Mutating a helical minibinder against a PD(D/E)XK endonuclease domain-containing protein

The surface covered by the binder was largely acidic, with glutamates and aspartates spread over helices, strands and loops, alongside a few exposed leucines and a hydrophobic C-terminal tail. It belonged to a PD(D/E)XK endonuclease domain-containing protein from Bacteroidota. All structures and outcomes here were computed rather than measured, with each mutation judged by how a prediction rated the interface.

Target sequence: MNNQFPNEHLYFGKAGHLFVMSEFLLRGWNVAIPEVDVGDDIFVVKDFNGELVRVQVKTSKAIYLKNGGYTAQFKLSLKQLRDSIKEVSYVLVVREIENWNQPIIIDQETLLGLYENQSSGSEYKDNLTLRLTFKNGKVTNKQIDLTEYQNNFEDFIIF

Starting binder sequence: MSEMQRRTLRRFLITLDRILARVEEKFGGSNSPRKREIDREIAKLRELMDRKFSDGVTPSERLELNQEVKRAFRKIRRLILRR

Predicted structure:
């Protein structure tokens, strides 16, 4: 798709970033943007216990299929995914024609396990590429059913 | 046990401690049917956690158990919060 204006991809990413922050706020979680802006990282604070969770937001546009549904592709850093020191949770969100979809929420250990133990995604250089298919009420990558992770904010709403 | 697994165990133990405190606050001393159901689910959760973090579990089994633990936490949360 051609850019409608300069740096459109940066504005698109930020828009998804803000949408995800809004979704956490609606569920009673406070949000913050780190002073040093490293892209799509946000902090989510569990107001109940004050715990801070680092969240990486990835955005993609829907590519519609002729037989219904759509796909969207995401690129994730394998270095970050394998970082045992700085925990991160991933939120993958897709822009449909008029709205953002229900985000996919997966913690670091789970996503690494899906990649390493069930061959979710594809490696290219230092990145993991995830192509998700949204069809018939399911979310899949290859033959792996990821529907359980859609709209799964409950990992952040624990006592 | 790997560093990532140690992180996850620590998080699960903290969550379990909070659940136990909330159950005591809301149901302390009670022997209602709902309290008994919560106690049974907590026992299942503990068993799942023991299995997930044991040495003999394959990586694929560990991933499955991780999801079972999360589902157990969600079920217990819903039982506690049910009006």
């Amino acid at each position: 798709m051609n850019n409608q204006f300069p740096n459109e991809h940066l504005y698109f990413g930020k828009a998804g970033h803000l949408f995800v922050m809004s979704e956490f706020l609606l569920r009673g979680w406070n949000v913050a943007i780190p002073e040093v802006d490293v892209g799509d990282d946000i902090f989510v604070v569990k107001d109940f216990n004050g715990e801070l969770v680092r969240v990486q937001v990835k955005t993609s546009k829907a590519i519609y299929l002729k037989n219904g549904g759509y796909t969207a592709q995401f690129k994730l850093s394998l270095k970050q995914l394998r970082d045992s020191i700085k925990e991160v949770s991933y939120v993958l969100v897709v822009r449909e024609i008029e709205n953002w979809n229900q985000p996919i929420i997966i913690d670091q250990e789970t996503l690494l396990g899906l990649y390493e133990n069930q061959s979710s995604g594809s490696e290219y250089k230092d990145n993991l590429t995830l192509r998700l298919t949204f069809k018939n009420g399911k979310v899949t990558n290859k033959q792996i059913d990821l529907t359980e992770y859609q709209n799964n904010f409950e990992d952040f709403i624990i006592f | 046990m790997s560093e990532m697994q140690r992180r996850t165990l620590r998080r699960f133990l903290i969550t379990l401690d909070r659940i136990l405190a909330r159950v005591e606050e809301k149901f302390g001393g009670s022997n209602s049917p709902r309290k008994r159901e919560i106690d049974r689910e907590i026992a299942k959760l503990r068993e799942l956690m023991d299995r997930k973090f044991s040495d003999g579990v394959t990586p694929s089994e560990r991933l499955e158990l991780n999801q079972e633990v999360k589902r157990a936490f969600r079920k217990i949360r819903r039982l506690i919060l049910r009006r």

The 83-residue binder had three helices. Helix 1 reached from target Ser84 and Glu87 to the tail at Phe159, and helix 2 offered a lysine to target Glu109. Helix 3 lay against target Thr110 and Leu114 and presented basic side chains to Asp107, Glu148, Glu154 and Asp155. Each round mutated the baseline, meaning the best binder so far.

Round 1 made Arg7Trp in helix 1, and computed binding went down sharply. The arginine had formed a salt bridge with target Glu87 and hydrogen bonds to Gln108 and the Ser84 backbone. The variant could not be placed reliably, but a neutral, rigid indole would presumably struggle to reproduce that polar network.

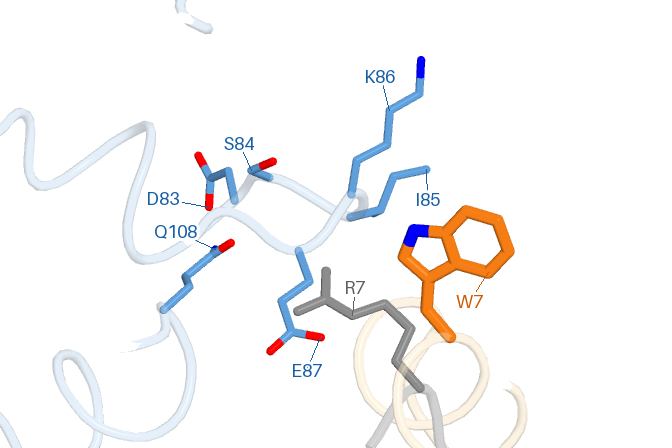
Arg7Trp near target Ser84, Glu87 and Gln108, with the old side chain gray, the new one orange and target residues blue. Each close-up shows one of several predicted models, with close polar atoms joined by dashes; some don't hold up in repeat predictions, and the text doesn't count them.

Round 2 combined Arg7Asn, Thr8Val and Arg74Tyr, and the modelled interface deteriorated badly. Besides shortening residue 7, this removed the hydroxyl that had bonded to target Glu109 and the helix 3 charge that had paired with Glu148, Glu154 and Asp155. No dependable pose emerged, and any of these losses could have contributed.

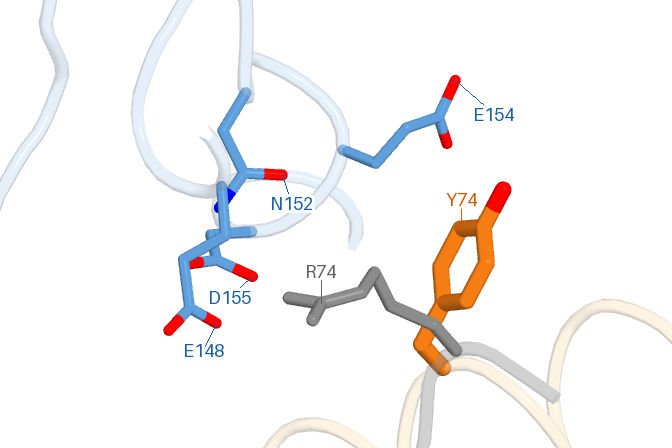
Arg74Tyr beside target Glu148, Glu154 and Asp155.

With Pro59Lys, Lys70Val and Arg74His in round 3, computed binding fell steeply. In helix 3, Pro59 had only grazed target Asn117, whereas Lys70 had bridged Asp107 and Asp155 and hydrogen-bonded to Thr110. Taking charge from both positions 70 and 74 plausibly left the acidic patch without partners, although the variant's placement was too uncertain to show this.

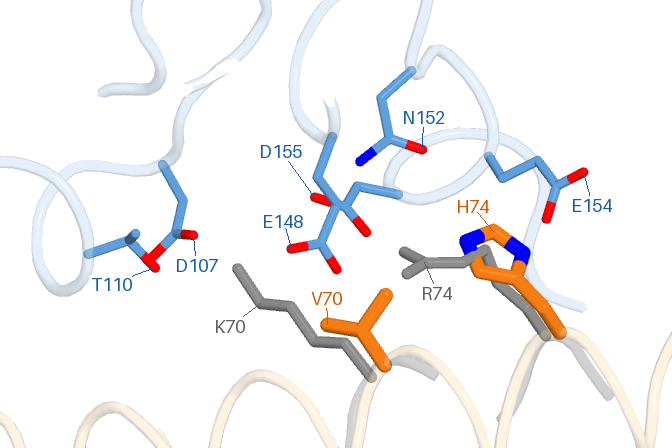
Arg74His and Lys70Val near target Asp107, Glu148, Glu154 and Asp155, with the variant overlaid on the earlier pose.

Round 4 tried Arg7Leu alone, and the modelled interface became much worse. Leucine offered neither charge for target Glu87 nor side-chain donors for Ser84 and Gln108, and the binder found no convincing position. Together with the tryptophan result, this suggested that hydrophobic bulk could not replace the arginine's polar contacts.

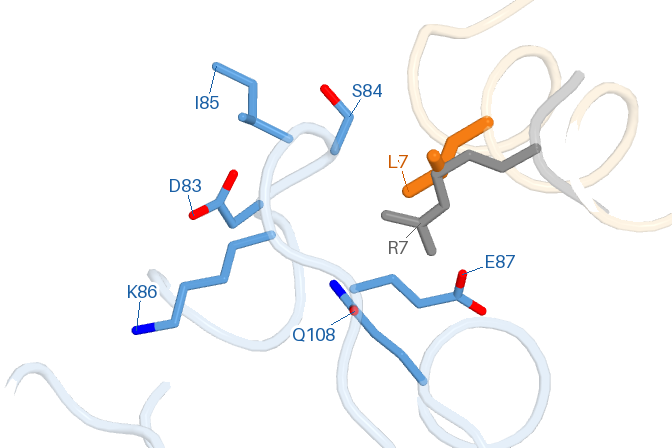
Arg7Leu beside target Gln108 and the loop from Asp83 to Glu87.

Round 5 introduced Thr15Asp, Arg18Leu and Lys70Tyr, and computed binding dropped far below the baseline. In helix 1, Thr15 had rested on target Ile158, and Arg18 on Asn49 and Phe159. The new contacts were unresolved. Adding an acid while removing basic residues, including the salt-bridging Lys70, probably suited this acidic surface poorly.

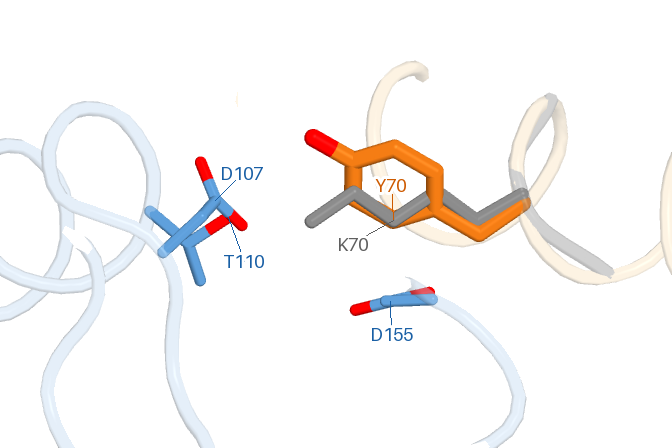
Lys70Tyr near target Asp107, Thr110 and Asp155, with the variant superimposed on the earlier pose.

Arg18Lys, Leu63Val and Gln67Arg came in round 6, and the modelled interface deteriorated severely. On helix 3, Leu63 had nestled against target Thr110, Leu114 and Gln118, while Gln67 had hydrogen-bonded to Tyr149. Valine is shorter than leucine and less comfortable in a helix, but without a trustworthy pose or separate variants the cause remained open.

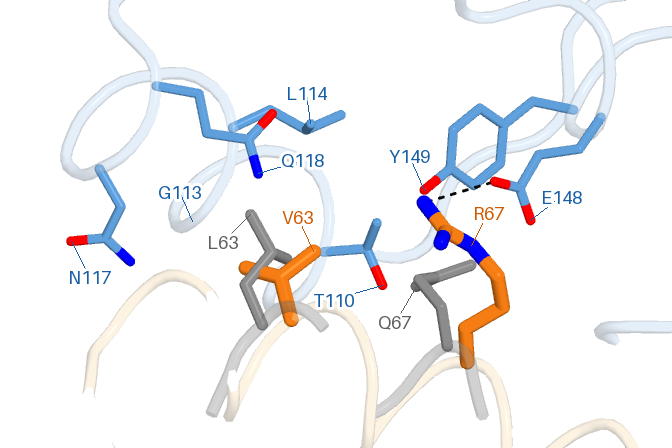
Leu63Val and Gln67Arg facing target Thr110, Leu114, Gln118 and Tyr149.

Round 7 combined Ser54Ala, Ser60Ala and Asn66His, and computed binding went up greatly. In helix 3, Asn66 had hydrogen-bonded to target Thr110. Histidine kept that bond, added another to Asp107 and leaned against Glu109. Loop residue 54 still had no lasting contact, and Ala60 merely brushed target Asn117. Elsewhere, binder Gln5 gained a hydrogen bond to target Glu109, and Arg7 to the Asp83 backbone, while Glu3 left Ser84. The imidazole, able both to pack and to hydrogen-bond, seemed the likeliest contributor, though it was not tested alone. All three mutations entered the baseline.

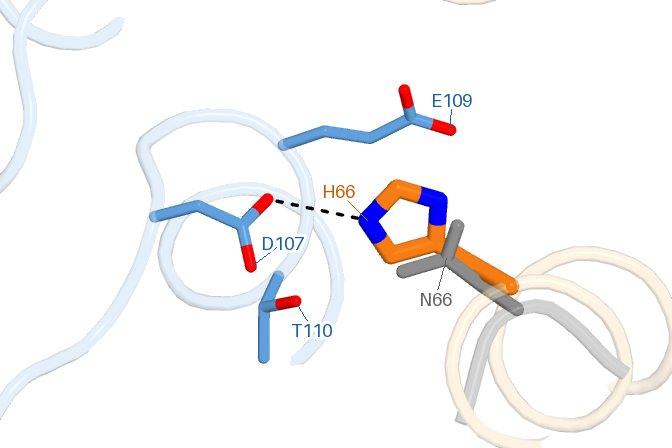
Asn66His among target Asp107, Glu109 and Thr110.

Round 8 made Thr8Arg, Arg18Asn and Lys52Tyr, with a large fall in computed binding. Binder Thr8 and Lys52 had both engaged target Glu109, through a hydrogen bond and a salt bridge respectively. In this baseline, Arg18 had paired with target Glu51, despite lying near the like-charged Lys46. Losing those salt bridges may have mattered, but the variant gave no reliable arrangement to inspect.

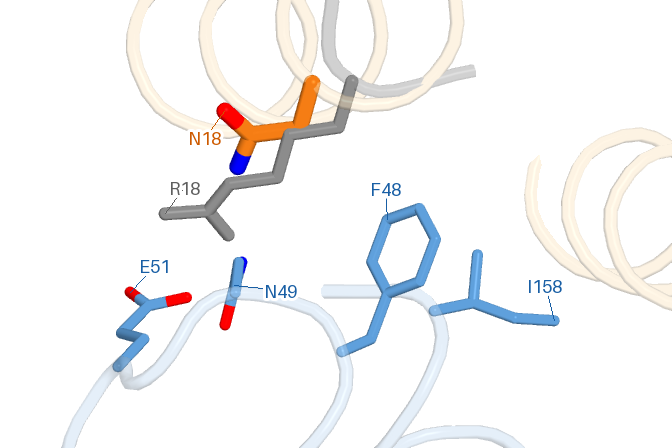
Arg18Asn near target Phe48, Asn49, Glu51 and Ile158.

Thr15Arg, in round 9, left computed binding essentially unchanged. Packing against target Ile158 gave way to a hydrogen bond with the Asp155 backbone, while binder Arg74 lost its salt bridge to that aspartate and Met4 lost contact with target Gln108. Gains and losses apparently cancelled, and the mutation was not kept.

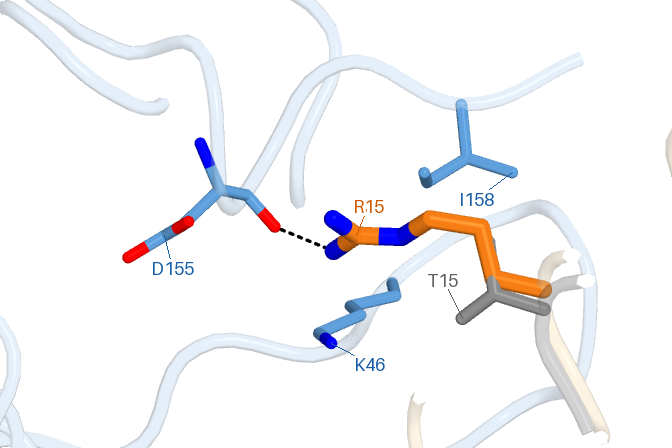
Thr15Arg with target Lys46, Asp155 and Ile158.

Round 10 tried Thr15Gln, Arg46Ala and the reversion Ala54Ser, and the modelled interface held about level. Glutamine gave up the contact with target Ile158, while position 46 in helix 2 and position 54 made no steady contact before or after. This suggested that neither Thr15 nor Ala54 was essential. The baseline stood.

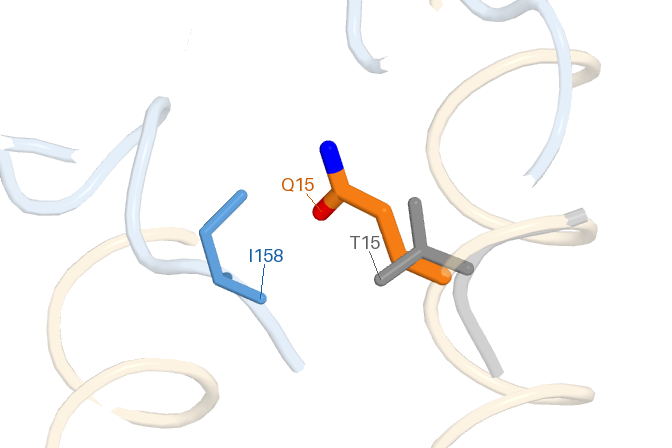
Thr15Gln beside target Ile158.

Round 11 made Arg11Lys in helix 1, and the modelled interface improved. Arginine had bridged target Glu51 and Glu87, whereas lysine paired only with Glu87. Packing around target Phe159 also shifted, from binder Ile19 and Arg77 to Phe12, Thr15 and Lys70. The smaller cation may have let the tail settle more favorably while preserving a useful charge pair. Lys11 was carried forward.

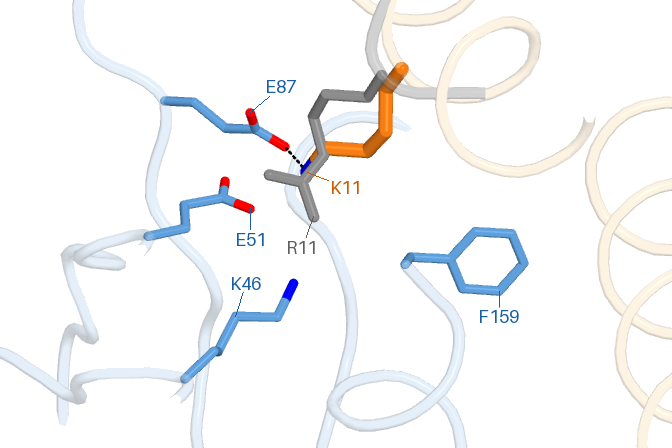
Arg11Lys among target Lys46, Glu51, Glu87 and Phe159.

After Gln5Arg, Phe12Met and Ala60Arg in round 12, computed binding went down. Position 5 lost its hydrogen bond to target Glu109, position 12 lost its packing against Phe159, and Arg60 only skimmed Asn117, as alanine had. Binder Thr15 also left the tail, while Ile19 and Arg22 met Phe159. Neither new arginine found a salt bridge, so the added charge seemingly could not offset the losses.

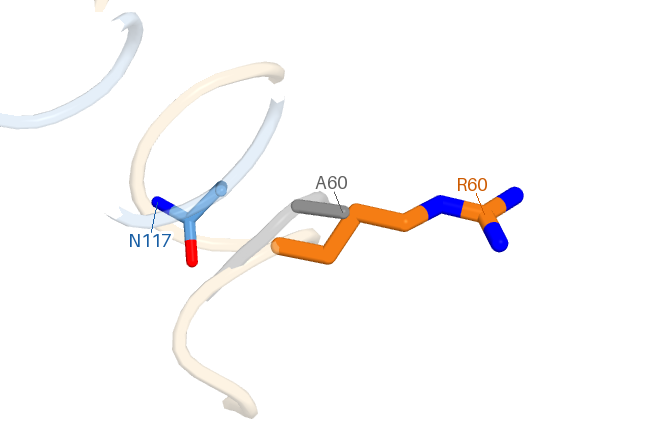
Ala60Arg next to target Asn117.

Round 13 tested Thr8Ser, which made no appreciable difference to computed binding. Serine retained the hydrogen bond to target Glu109 but not the packing against it, suggesting that threonine's methyl group was dispensable. The baseline kept Thr8.

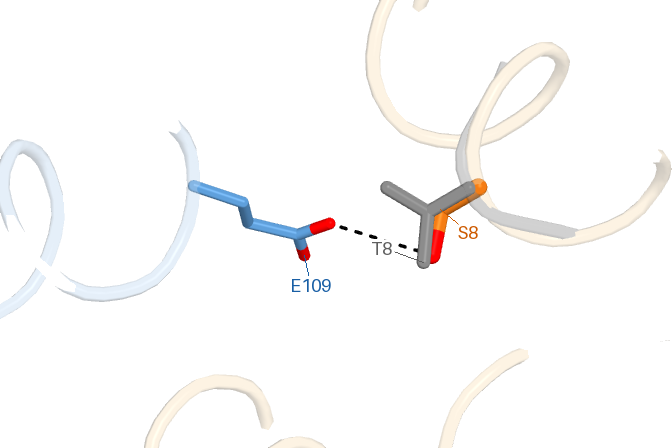
Thr8Ser next to target Glu109.

Round 14 brought Phe12Val, Phe73Ala and Arg77Ala, and the modelled interface deteriorated. Val12 and Ala73 still reached target Phe159, but position 73 in helix 3 lost Ile158. Arg77 had paired with target Glu154 and lain against Ile157 and Ile158, whereas alanine scarcely reached Ile157. Shrinking all three side chains probably left the hydrophobic tail less well covered, though no single mutation could be blamed.

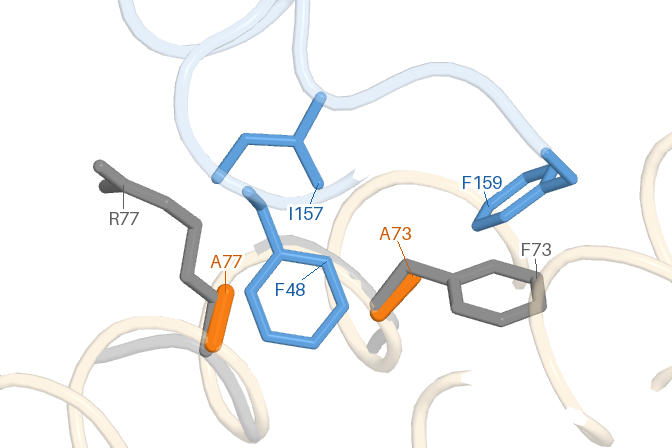
Arg77Ala and Phe73Ala near target Phe48, Ile157 and Phe159, with the old binder overlaid on the new pose.

Round 15 brought Ser32Asp, Gln67Ile and Arg77Val, and computed binding went up. Loop residue 32 had no persistent contact in either form. Ile67 traded hydrogen bonds to target Thr110 and Tyr149 for glancing contacts, and Val77 gave up Glu154 and the tail. Binder Lys70 and Arg78 gained packing against target Asp107 and Glu154 respectively, while Met4 lost Gln108 and Phe73 lost Ile158. These contacts did not readily explain the gain. The three mutations were kept.

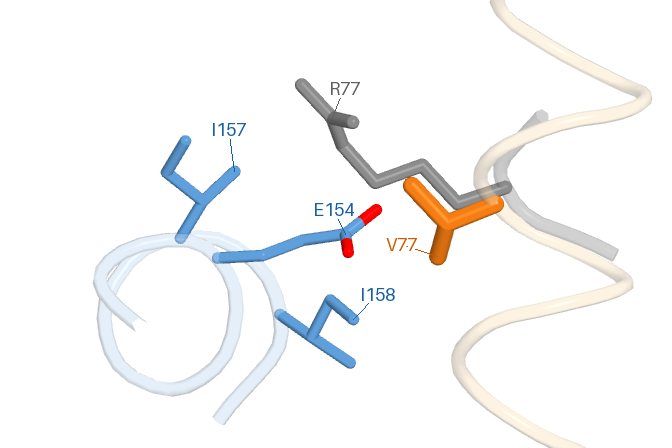
Arg77Val near target Glu154, Ile157 and Ile158.

That design was the best overall, with predicted binding far above the start. It carried Arg11Lys, Ser32Asp, Ser54Ala, Ser60Ala, Asn66His, Gln67Ile and Arg77Val, and its interface was modelled with confidence.

Final binder sequence: MSEMQRRTLRKFLITLDRILARVEEKFGGSNDPRKREIDREIAKLRELMDRKFADGVTPAERLELHIEVKRAFRKIVRLILRR

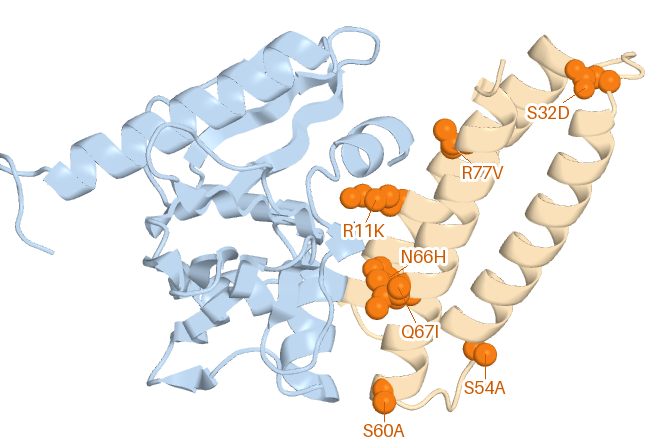
The final complex, with the target pale blue, the binder pale orange and side chains that differ from the start as orange spheres.

The predictions favored a binder that met this target's acids with well-placed cations and hydrogen-bond donors. On helix 1, that meant Arg7 for target Glu87, Gln108 and the loop backbone, lysine at 11 for Glu87, and a small hydroxyl side chain at 8 for Glu109. Binder Gln5 and Lys52 also engaged Glu109, and Arg18 paired with Glu51. On helix 3, the favored design set His66 against target Asp107 and Thr110, and spread Lys70, Arg71, Arg74 and Arg78 across Asp107, Glu148, Glu154 and Asp155. Binder Met4 and Leu63 supplied hydrophobic packing against target Leu112 and Leu114.

Binder position 15 tolerated other polar residues, and 67 and 77 accepted branched hydrophobic ones in combination. The predictions argued most directly against a hydrophobic replacement for Arg7. On the less specific evidence of combined mutations, they also disfavored removing charge from positions 70 and 74, or shrinking several side chains around the target's tail at once.